# Shaping a nanobody against the cyanophage Pam3 plug

The target is the gp18 plug domain from the baseplate of cyanophage Pam3. The site is a face of its strands, bordered by loops and both ends of the chain, and the binder is a nanobody of 121 residues.

Target sequence: MNLQEIPLTPNNQHFSITLAGQLLNMRIIWRDAAGWVMDLMNSADEVLISGAPLVPGVDLLAQYKHLGIKGALVVAVENTAEQYPSKTNLGLASHLYFIPESP

Starting nanobody: QVQLVESGGGSVQAGGSLRLSCAASGYTSTNVFMAWFRQAPGKGDERVAVILTGSDVANYADSVKGRFTISQDNAKNTVYLQMNSLKPEDTALYYCASQRPKYGGSPFDNWGQGTQVTVSS

Folding the sequences together gives this model.
Amino acid sequence: MNLQEIPLTPNNQHFSITLAGQLLNMRIIWRDAAGWVMDLMNSADEVLISGAPLVPGVDLLAQYKHLGIKGALVVAVENTAEQYPSKTNLGLASHLYFIPESP
Amino acid sequence: QVQLVESGGGSVQAGGSLRLSCAASGYTSTNVFMAWFRQAPGKGDERVAVILTGSDVANYADSVKGRFTISQDNAKNTVYLQMNSLKPEDTALYYCASQRPKYGGSPFDNWGQGTQVTVSS
């Protein structure tokens, strides 16, 4: 009940999202050497996070707790042969979740 | 079918410690969200801690940060909740829940029956 999936597609995409009550803009882009990468901007289009790879099993916000986004952002891949979000599986077999802090 | 069985509950004086276990059967070894919830008498459910198994990602309720630690033993399909510095307000039925990552972000879909923790003054 407390997990928020951020719905993605296997395409480059740019959209607004609310995480822990903060309105943000997120951009997801495929880069050949790095795979899927995330940029995160505030509502004023200031870049907060640039070029974070969608790596499973880590909190993508771990180095950015000073931004005050109350939660963890984690990539989880369904149990398949692929271990990373692939060019074709993003949003299908790979998922981005926000785990809000409990009040 | 996934089955979750909690153990390790009991009575303890304030300031004491307990370690809860949630043993899973089925496909809950790695890449599974596992959470501990508690329900105190006359209160709603509270998510106490959550972990993505096989990772270092864990999250805690503010009421337990610094006192409780969630951990995992993937060889045993078991998740633990180490509860230190227990307070009477931690008295509750503690139960675990699981969810495999899937499209749609479904809520936790497997639940244990719970283990009682009672903390006396």
């Amino acid at each position: 009940m407390n997990l928020q999936e951020i719905p993605l597609t296997p395409n480059n995409q740019h959209f607004s999202i609310t995480l822990a009550g903060q309105l943000l803009n997120m951009r997801i882009i495929w880069r050949d050497a790095a795979g899927w990468v995330m940029d995160l901007m505030n509502s004023a289009d200031e870049v907060l996070i640039s070029g974070a790879p969608l790596v499973p099993g880590v909190d993508l916000l771990a180095q950015y707790k000073h931004l005050g986004i109350k939660g963890a952002l984690v990539v989880a891949v369904e149990n398949t042969a692929e271990q990373y979000p692939s060019k074709t599986n993003l949003g299908l077999a790979s998922h981005l979740y926000f785990i809000p802090e409990s009040p | 079918q996934v089955q979750l069985v909690e153990s390790g509950g009991g009575s303890v004086q304030a300031g004491g410690s307990l370690r809860l276990s949630c043993a899973a059967s089925g496909y809950t070894s790695t890449n599974v969200f596992m959470a501990w919830f508690r329900q105190a008498p006359g209160k709603g459910d509270e998510r106490v801690a959550v972990i993505l198994t096989g990772s270092d990602v864990a999250n805690y309720a503010d009421s337990v940060k610094g006192r409780f630690t969630i951990s995992q033993d993937n060889a045993k399909n078991t998740v633990y909740l180490q509860m230190n510095s227990l307070k009477p307000e931690d008295t509750a039925l503690y139960y675990c829940a699981s969810q495999r990552p899937k499209y749609g972000g479904s809520p936790f879909d497997n639940w244990g029956q719970g283990t009682q923790v009672t903390v006396s003054s």

Residues are numbered sequentially along each chain, without an antibody numbering scheme. All structures and binding effects here are model predictions, so experiments could tell a different story. Every edit is to the nanobody, and each variant is compared with its parent, the best design up to that point.

## The central patch and the CDR3 loop

Q: What does lysine in place of Phe33 do in CDR1?

A: Predicted binding is far weaker. In the parent, this ring rests on the target's Leu3, Val74, Ala76, Tyr97 and Ile99, while the variant has no reliable placement on the target. A charged, flexible chain is probably a poor substitute on so hydrophobic a patch.

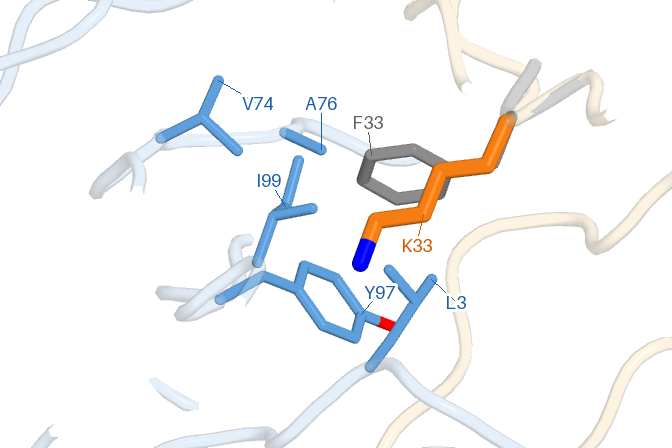
Lysine in place of Phe33, laid onto the parent's pose near target Leu3, Val74, Ala76, Tyr97 and Ile99, with the old side chain gray, the new one orange and target residues blue. Each close-up shows one of several predicted models, with close polar atoms joined by dashes; the text follows the consensus of the predictions, so the two can differ.

Q: How does asparagine in place of Tyr103 fare in CDR3?

A: Predicted binding is essentially unchanged, so tyrosine stays. The tyrosine only grazes the target, whereas asparagine hydrogen-bonds to the target's His95 and Gly91 backbone. The binder's Asn31, however, loses its bond to the backbone of target Val77, which may offset the gain.

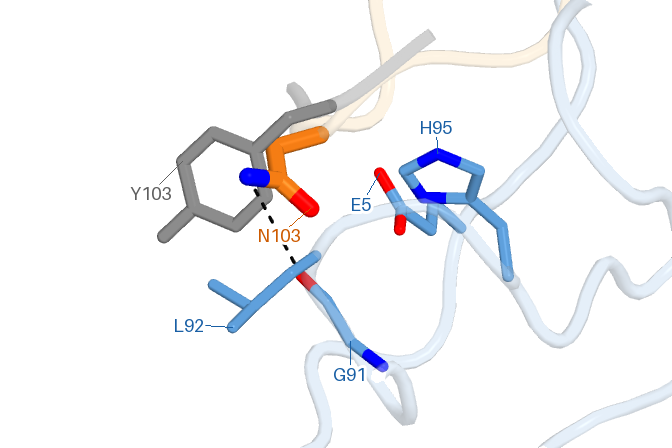
Asparagine in place of Tyr103, with target Glu5, Gly91, Leu92 and His95.

Q: What about methionine in place of Lys102, next door?

A: Computed binding goes down, and the model cannot settle on a pose. Lysine bonds to target Tyr97 through its backbone, which methionine could also do. The loss may instead reflect removing a polar side chain near the target's Glu78.

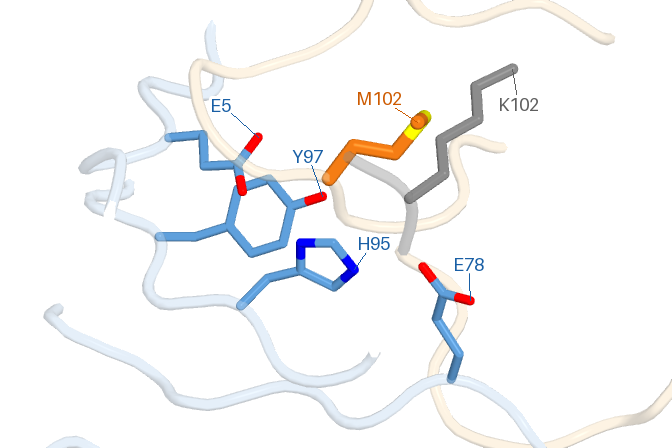
Methionine in place of Lys102, laid onto the parent's pose near target Glu5, Glu78, His95 and Tyr97.

Q: Does histidine in place of Tyr103 change anything?

A: The variant is about level with the parent by the score and is not kept. Histidine sits closer than tyrosine, lying against target His95 and bonding to the Gly91 backbone. Meanwhile, the binder's Asn59 loses its bond to the backbone of target Ile99.

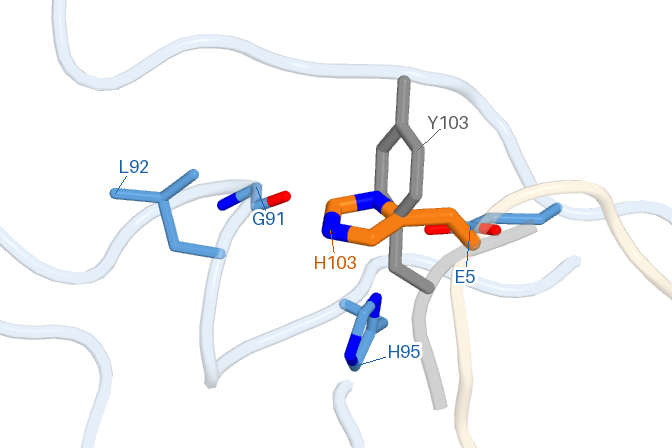
Histidine in place of Tyr103, with target Glu5, Gly91, Leu92 and His95.

Q: And arginine in place of Tyr103?

A: Predicted binding is much stronger, and this variant becomes the parent. The contacts do not explain it: arginine only brushes the target, and the binder's Asn31 and Asn59 both lose their bonds to the target backbone. Its positive charge may suit the nearby target Glu5 and Glu78, although no salt bridge appears.

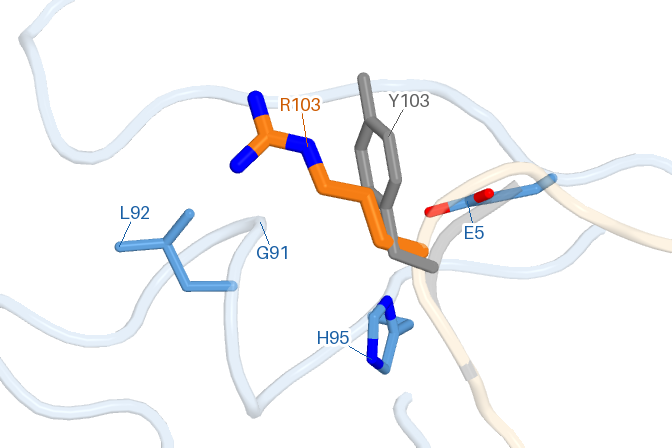
Arginine in place of Tyr103, with target Glu5, Gly91, Leu92 and His95.

Q: What happens with arginine in place of Lys102?

A: Computed binding holds roughly steady, and the parent stands. The swap preserves both the positive charge and the backbone bond to target Tyr97. The binder's Arg103 now leans on target Leu92, without a clear benefit.

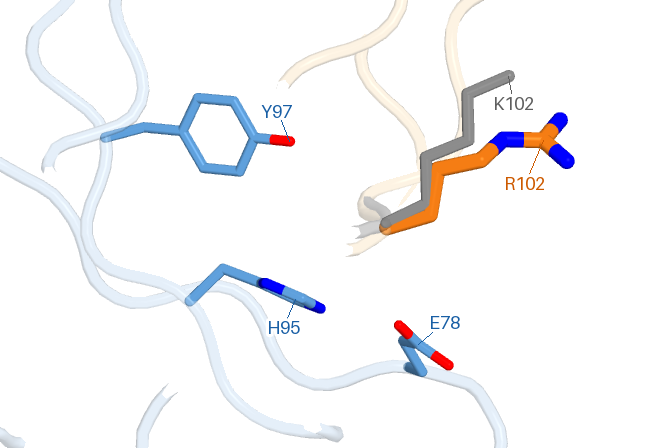
Arginine in place of Lys102, with target Glu78, His95 and Tyr97.

## CDR2 and its neighbours along the strands

Q: How does CDR2 take threonine in place of Ser55 together with aspartate in place of Asn59?

A: Predicted binding is sharply reduced. Threonine loosens serine's contact with target Gly57, and aspartate trades packing on target Ile99 for a bond to the Ser102 backbone. The binder's Phe33 also slips off target Val74 and Ala76, and its Lys65 loses a salt bridge to target Glu101. Repulsion between aspartate and that glutamate is plausible, but the two edits cannot be judged separately.

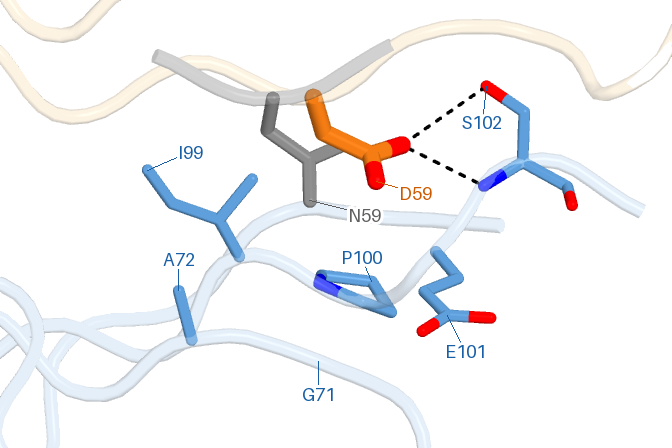
Aspartate in place of Asn59, with target Ala72, Ile99, Glu101 and Ser102.

Q: What comes of valine in place of Phe33?

A: This variant is far inferior by the score, with no dependable pose. Valine is hydrophobic but probably too short to span the patch from target Leu3 to Val74. Taken with the lysine result, this suggests the position needs size as well as nonpolar character.

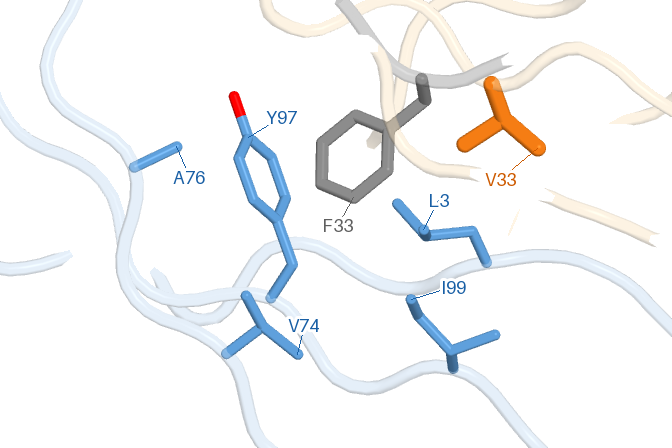
Valine in place of Phe33, with target Leu3, Val74, Ala76, Tyr97 and Ile99.

Q: What follows from serine in place of Asn59 plus glutamine in place of Pro101?

A: Computed binding goes down steeply, and the binder's placement becomes uncertain. In the parent, asparagine lies against target Ile99 and the CDR3 proline against target Ala76. Serine has less reach, and glutamine removes a ring that may brace the loop, so either edit or both could be responsible.

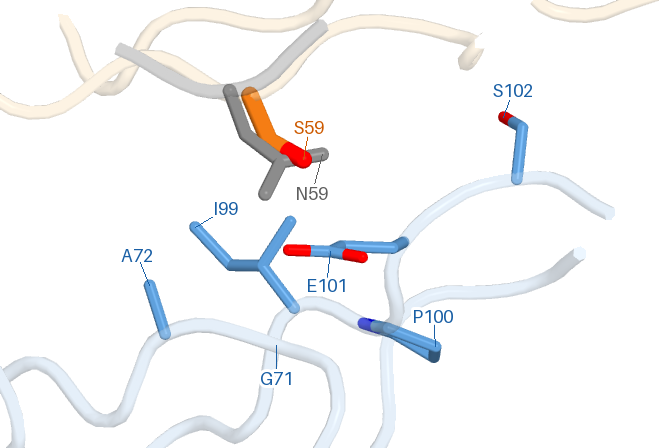
Serine in place of Asn59, with target Ala72, Ile99, Glu101 and Ser102.

Q: How does phenylalanine in place of Gln99 do at the base of CDR3?

A: Predicted binding is improved, and the edit is carried forward. Glutamine hardly reaches the target's Leu3 and Tyr97, while the new ring settles against Tyr97, probably extending the nonpolar core. The binder's Pro107 now meets target Leu3 and its Arg103 meets target Leu92, though its Lys102 loses the backbone bond to Tyr97.

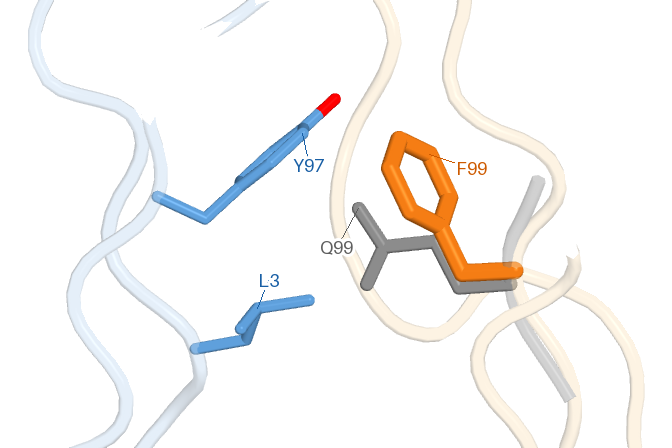
Phenylalanine in place of Gln99, with target Leu3 and Tyr97.

Q: What is the effect of phenylalanine in place of Val50, in CDR2?

A: Predicted binding is weaker. The ring packs against target Ile99, which valine only skims, but the binder's Asn59 loses its own contact there. The binder's Leu52 also leaves target Ala76, and its Thr30 lets go of target Asn79. The extra bulk seems to displace useful neighbours.

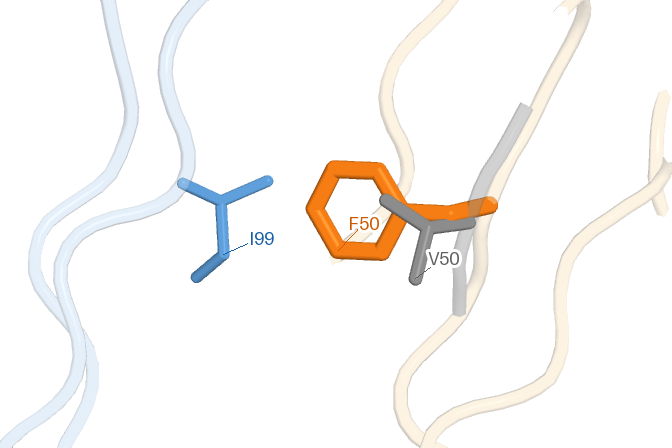
Phenylalanine in place of Val50, with target Ile99.

Q: What about isoleucine in place of Leu52?

A: Computed binding goes down a long way. Packing shifts from target Ala76 to Val74, and the binder's Asn31 loses its hydrogen bond to target Asn79. The two side chains are the same size, so isoleucine's branch near the backbone may be the problem.

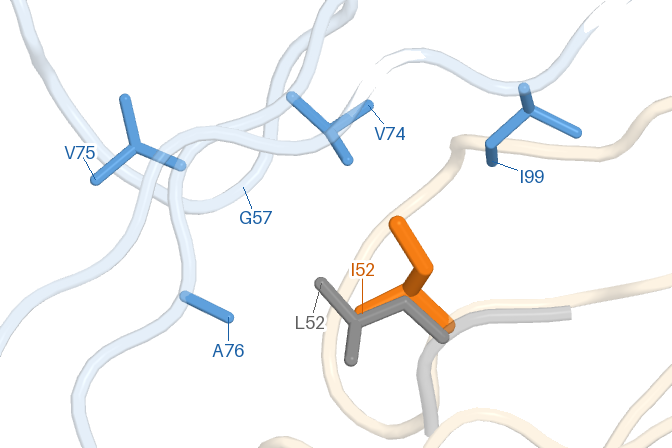
Isoleucine in place of Leu52, with target Gly57, Val74, Ala76 and Ile99.

## The loops around the rim

Q: How does CDR3 respond to leucine in place of Pro101 with tryptophan in place of Arg103?

A: The pair is far inferior by the score, and no convincing pose emerges. The parent's proline nestles against target Ala76 and Tyr97, and its arginine against target Leu92. This variant gives up both a rigid ring and a positive charge, and the cost of each is unknown.

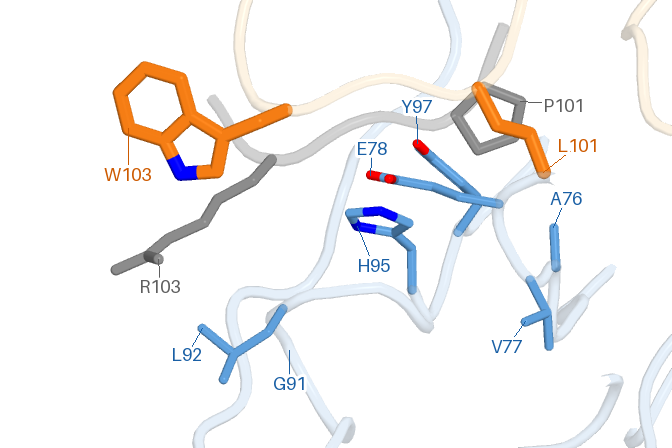
Leucine in place of Pro101 and tryptophan in place of Arg103, with target Ala76, Leu92, His95 and Tyr97.

Q: What does aspartate in place of Ser55 do?

A: Predicted binding is reduced. Like serine, aspartate touches target Gly57, but the binder's Thr30 loses its backbone bond to target Asn79. A negative charge may be unwelcome beside the target loop carrying Asp59, though the contacts do not show this directly.

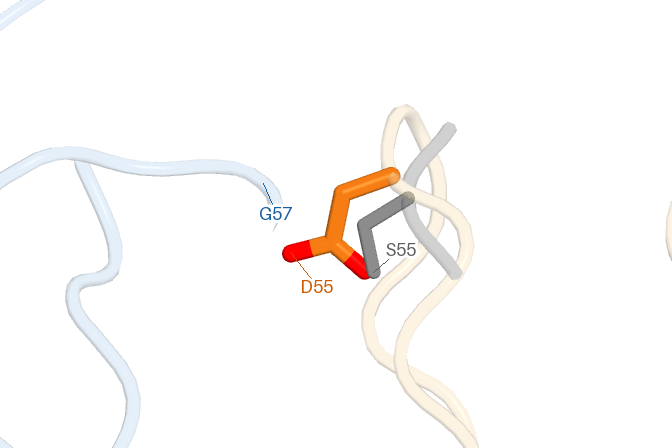
Aspartate in place of Ser55, with target Gly57.

Q: How does histidine in place of Lys102 compare?

A: Predicted binding stays about the same, and lysine is retained. Both residues make only glancing contact with the target's Glu78, His95 and Tyr97. Since histidine is usually uncharged, the earlier methionine result may have more to do with polarity than with charge.

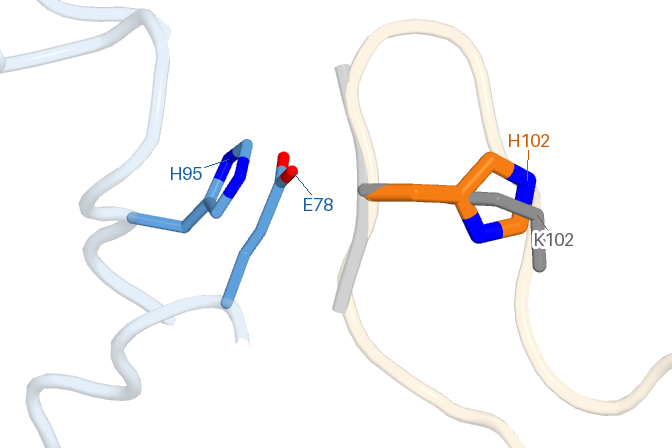
Histidine in place of Lys102, with target Glu78 and His95.

Q: What happens with arginine in place of Asn59?

A: Computed binding goes up, making this the new parent. Arginine keeps the contact with target Ile99, extends to Ala72 and forms a salt bridge with Glu101. Its long stem and charged tip seem well matched to a hydrophobic strand with an acidic edge. The binder's framework residues Phe37 and Arg47 also engage target Asn2, while its Thr30 and Asn31 release target Asn79.

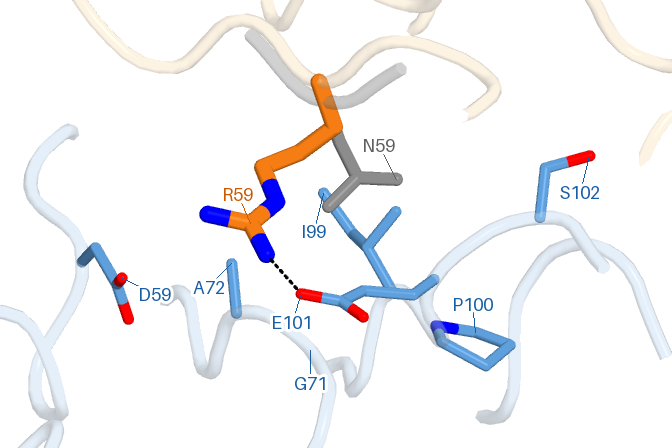
Arginine in place of Asn59, with target Ala72, Ile99 and Glu101.

Q: What is the result of glutamine in place of Gly104, in CDR3?

A: Predicted binding is weaker. Glycine's backbone hydrogen-bonds to target Glu5, whereas glutamine makes no lasting contact. The loop may need glycine's flexibility to present its backbone at that angle.

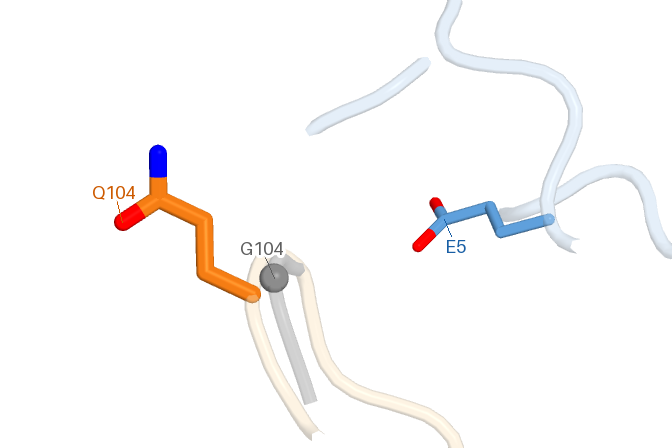
Glutamine in place of Gly104, with target Glu5.

Q: How do arginine in place of Lys102 and glutamate in place of Pro107 fare together?

A: The variant is superior by the score, and both edits are kept. Arginine holds the backbone bond to target Tyr97, which lysine also makes in this parent. Glutamate gives up proline's packing on target Leu3 and finds no stable partner. Elsewhere, the binder's Asn31 regains target Asn79 and its Leu52 reaches target Val74, while its Arg47 trades a bond to target Ser102 for packing on Pro103. The loop may have resettled, but neither edit is tested alone on this parent, so the credit cannot be divided.

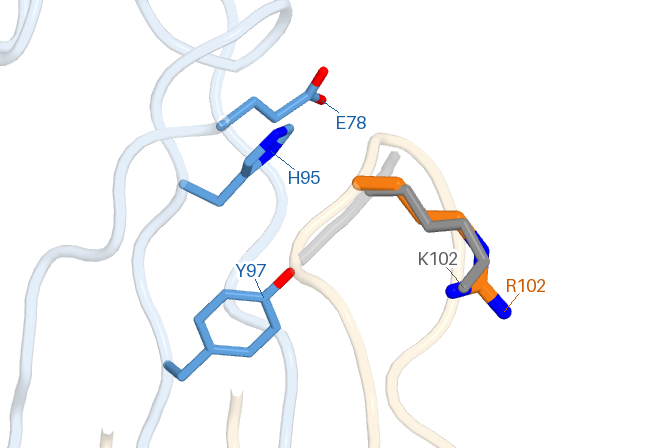
Arginine in place of Lys102, with target Glu78, His95 and Tyr97.

## The whole interface

That last variant is the best overall, with far stronger predicted binding than the start and a confidently modelled interface. It carries Arg59, Phe99, Arg102, Arg103 and Glu107.

Final nanobody: QVQLVESGGGSVQAGGSLRLSCAASGYTSTNVFMAWFRQAPGKGDERVAVILTGSDVARYADSVKGRFTISQDNAKNTVYLQMNSLKPEDTALYYCASFRPRRGGSEFDNWGQGTQVTVSS

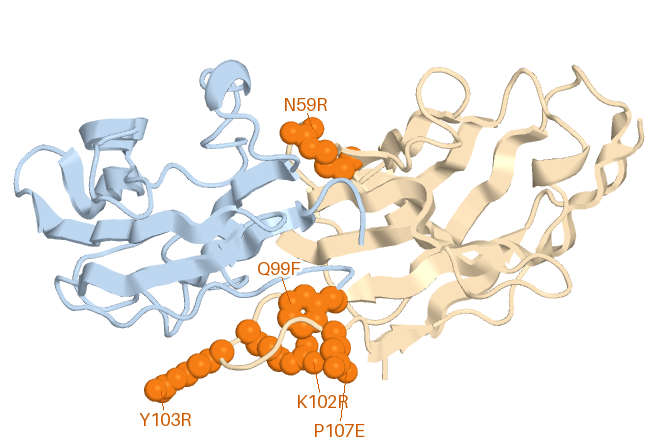
The final complex, with the target pale blue, the binder pale orange and the side chains that differ from the start as orange spheres.

The predictions favor a binder that covers the target's Leu3, Val74, Ala76, Tyr97 and Ile99 with well-fitted nonpolar side chains. That means aromatic rings at binder positions 33 and 99, leucine at 52 and a modest side chain at 50. Pro101 also sits on this patch, though it is only ever replaced alongside another edit.

Around that core, they favor arginine at binder position 59, reaching target Glu101, and at 103, near target Glu5 and Glu78. Position 102 accepts lysine, arginine or histidine, and Gly104 lets the CDR3 backbone bond to target Glu5.

They argue against a charged or small residue at binder position 33, a bulky ring at 50, isoleucine at 52, aspartate at 55, methionine at 102 and glutamine for Gly104. An added contact is no guarantee of better predicted binding here, because it often comes with a loss elsewhere in the interface.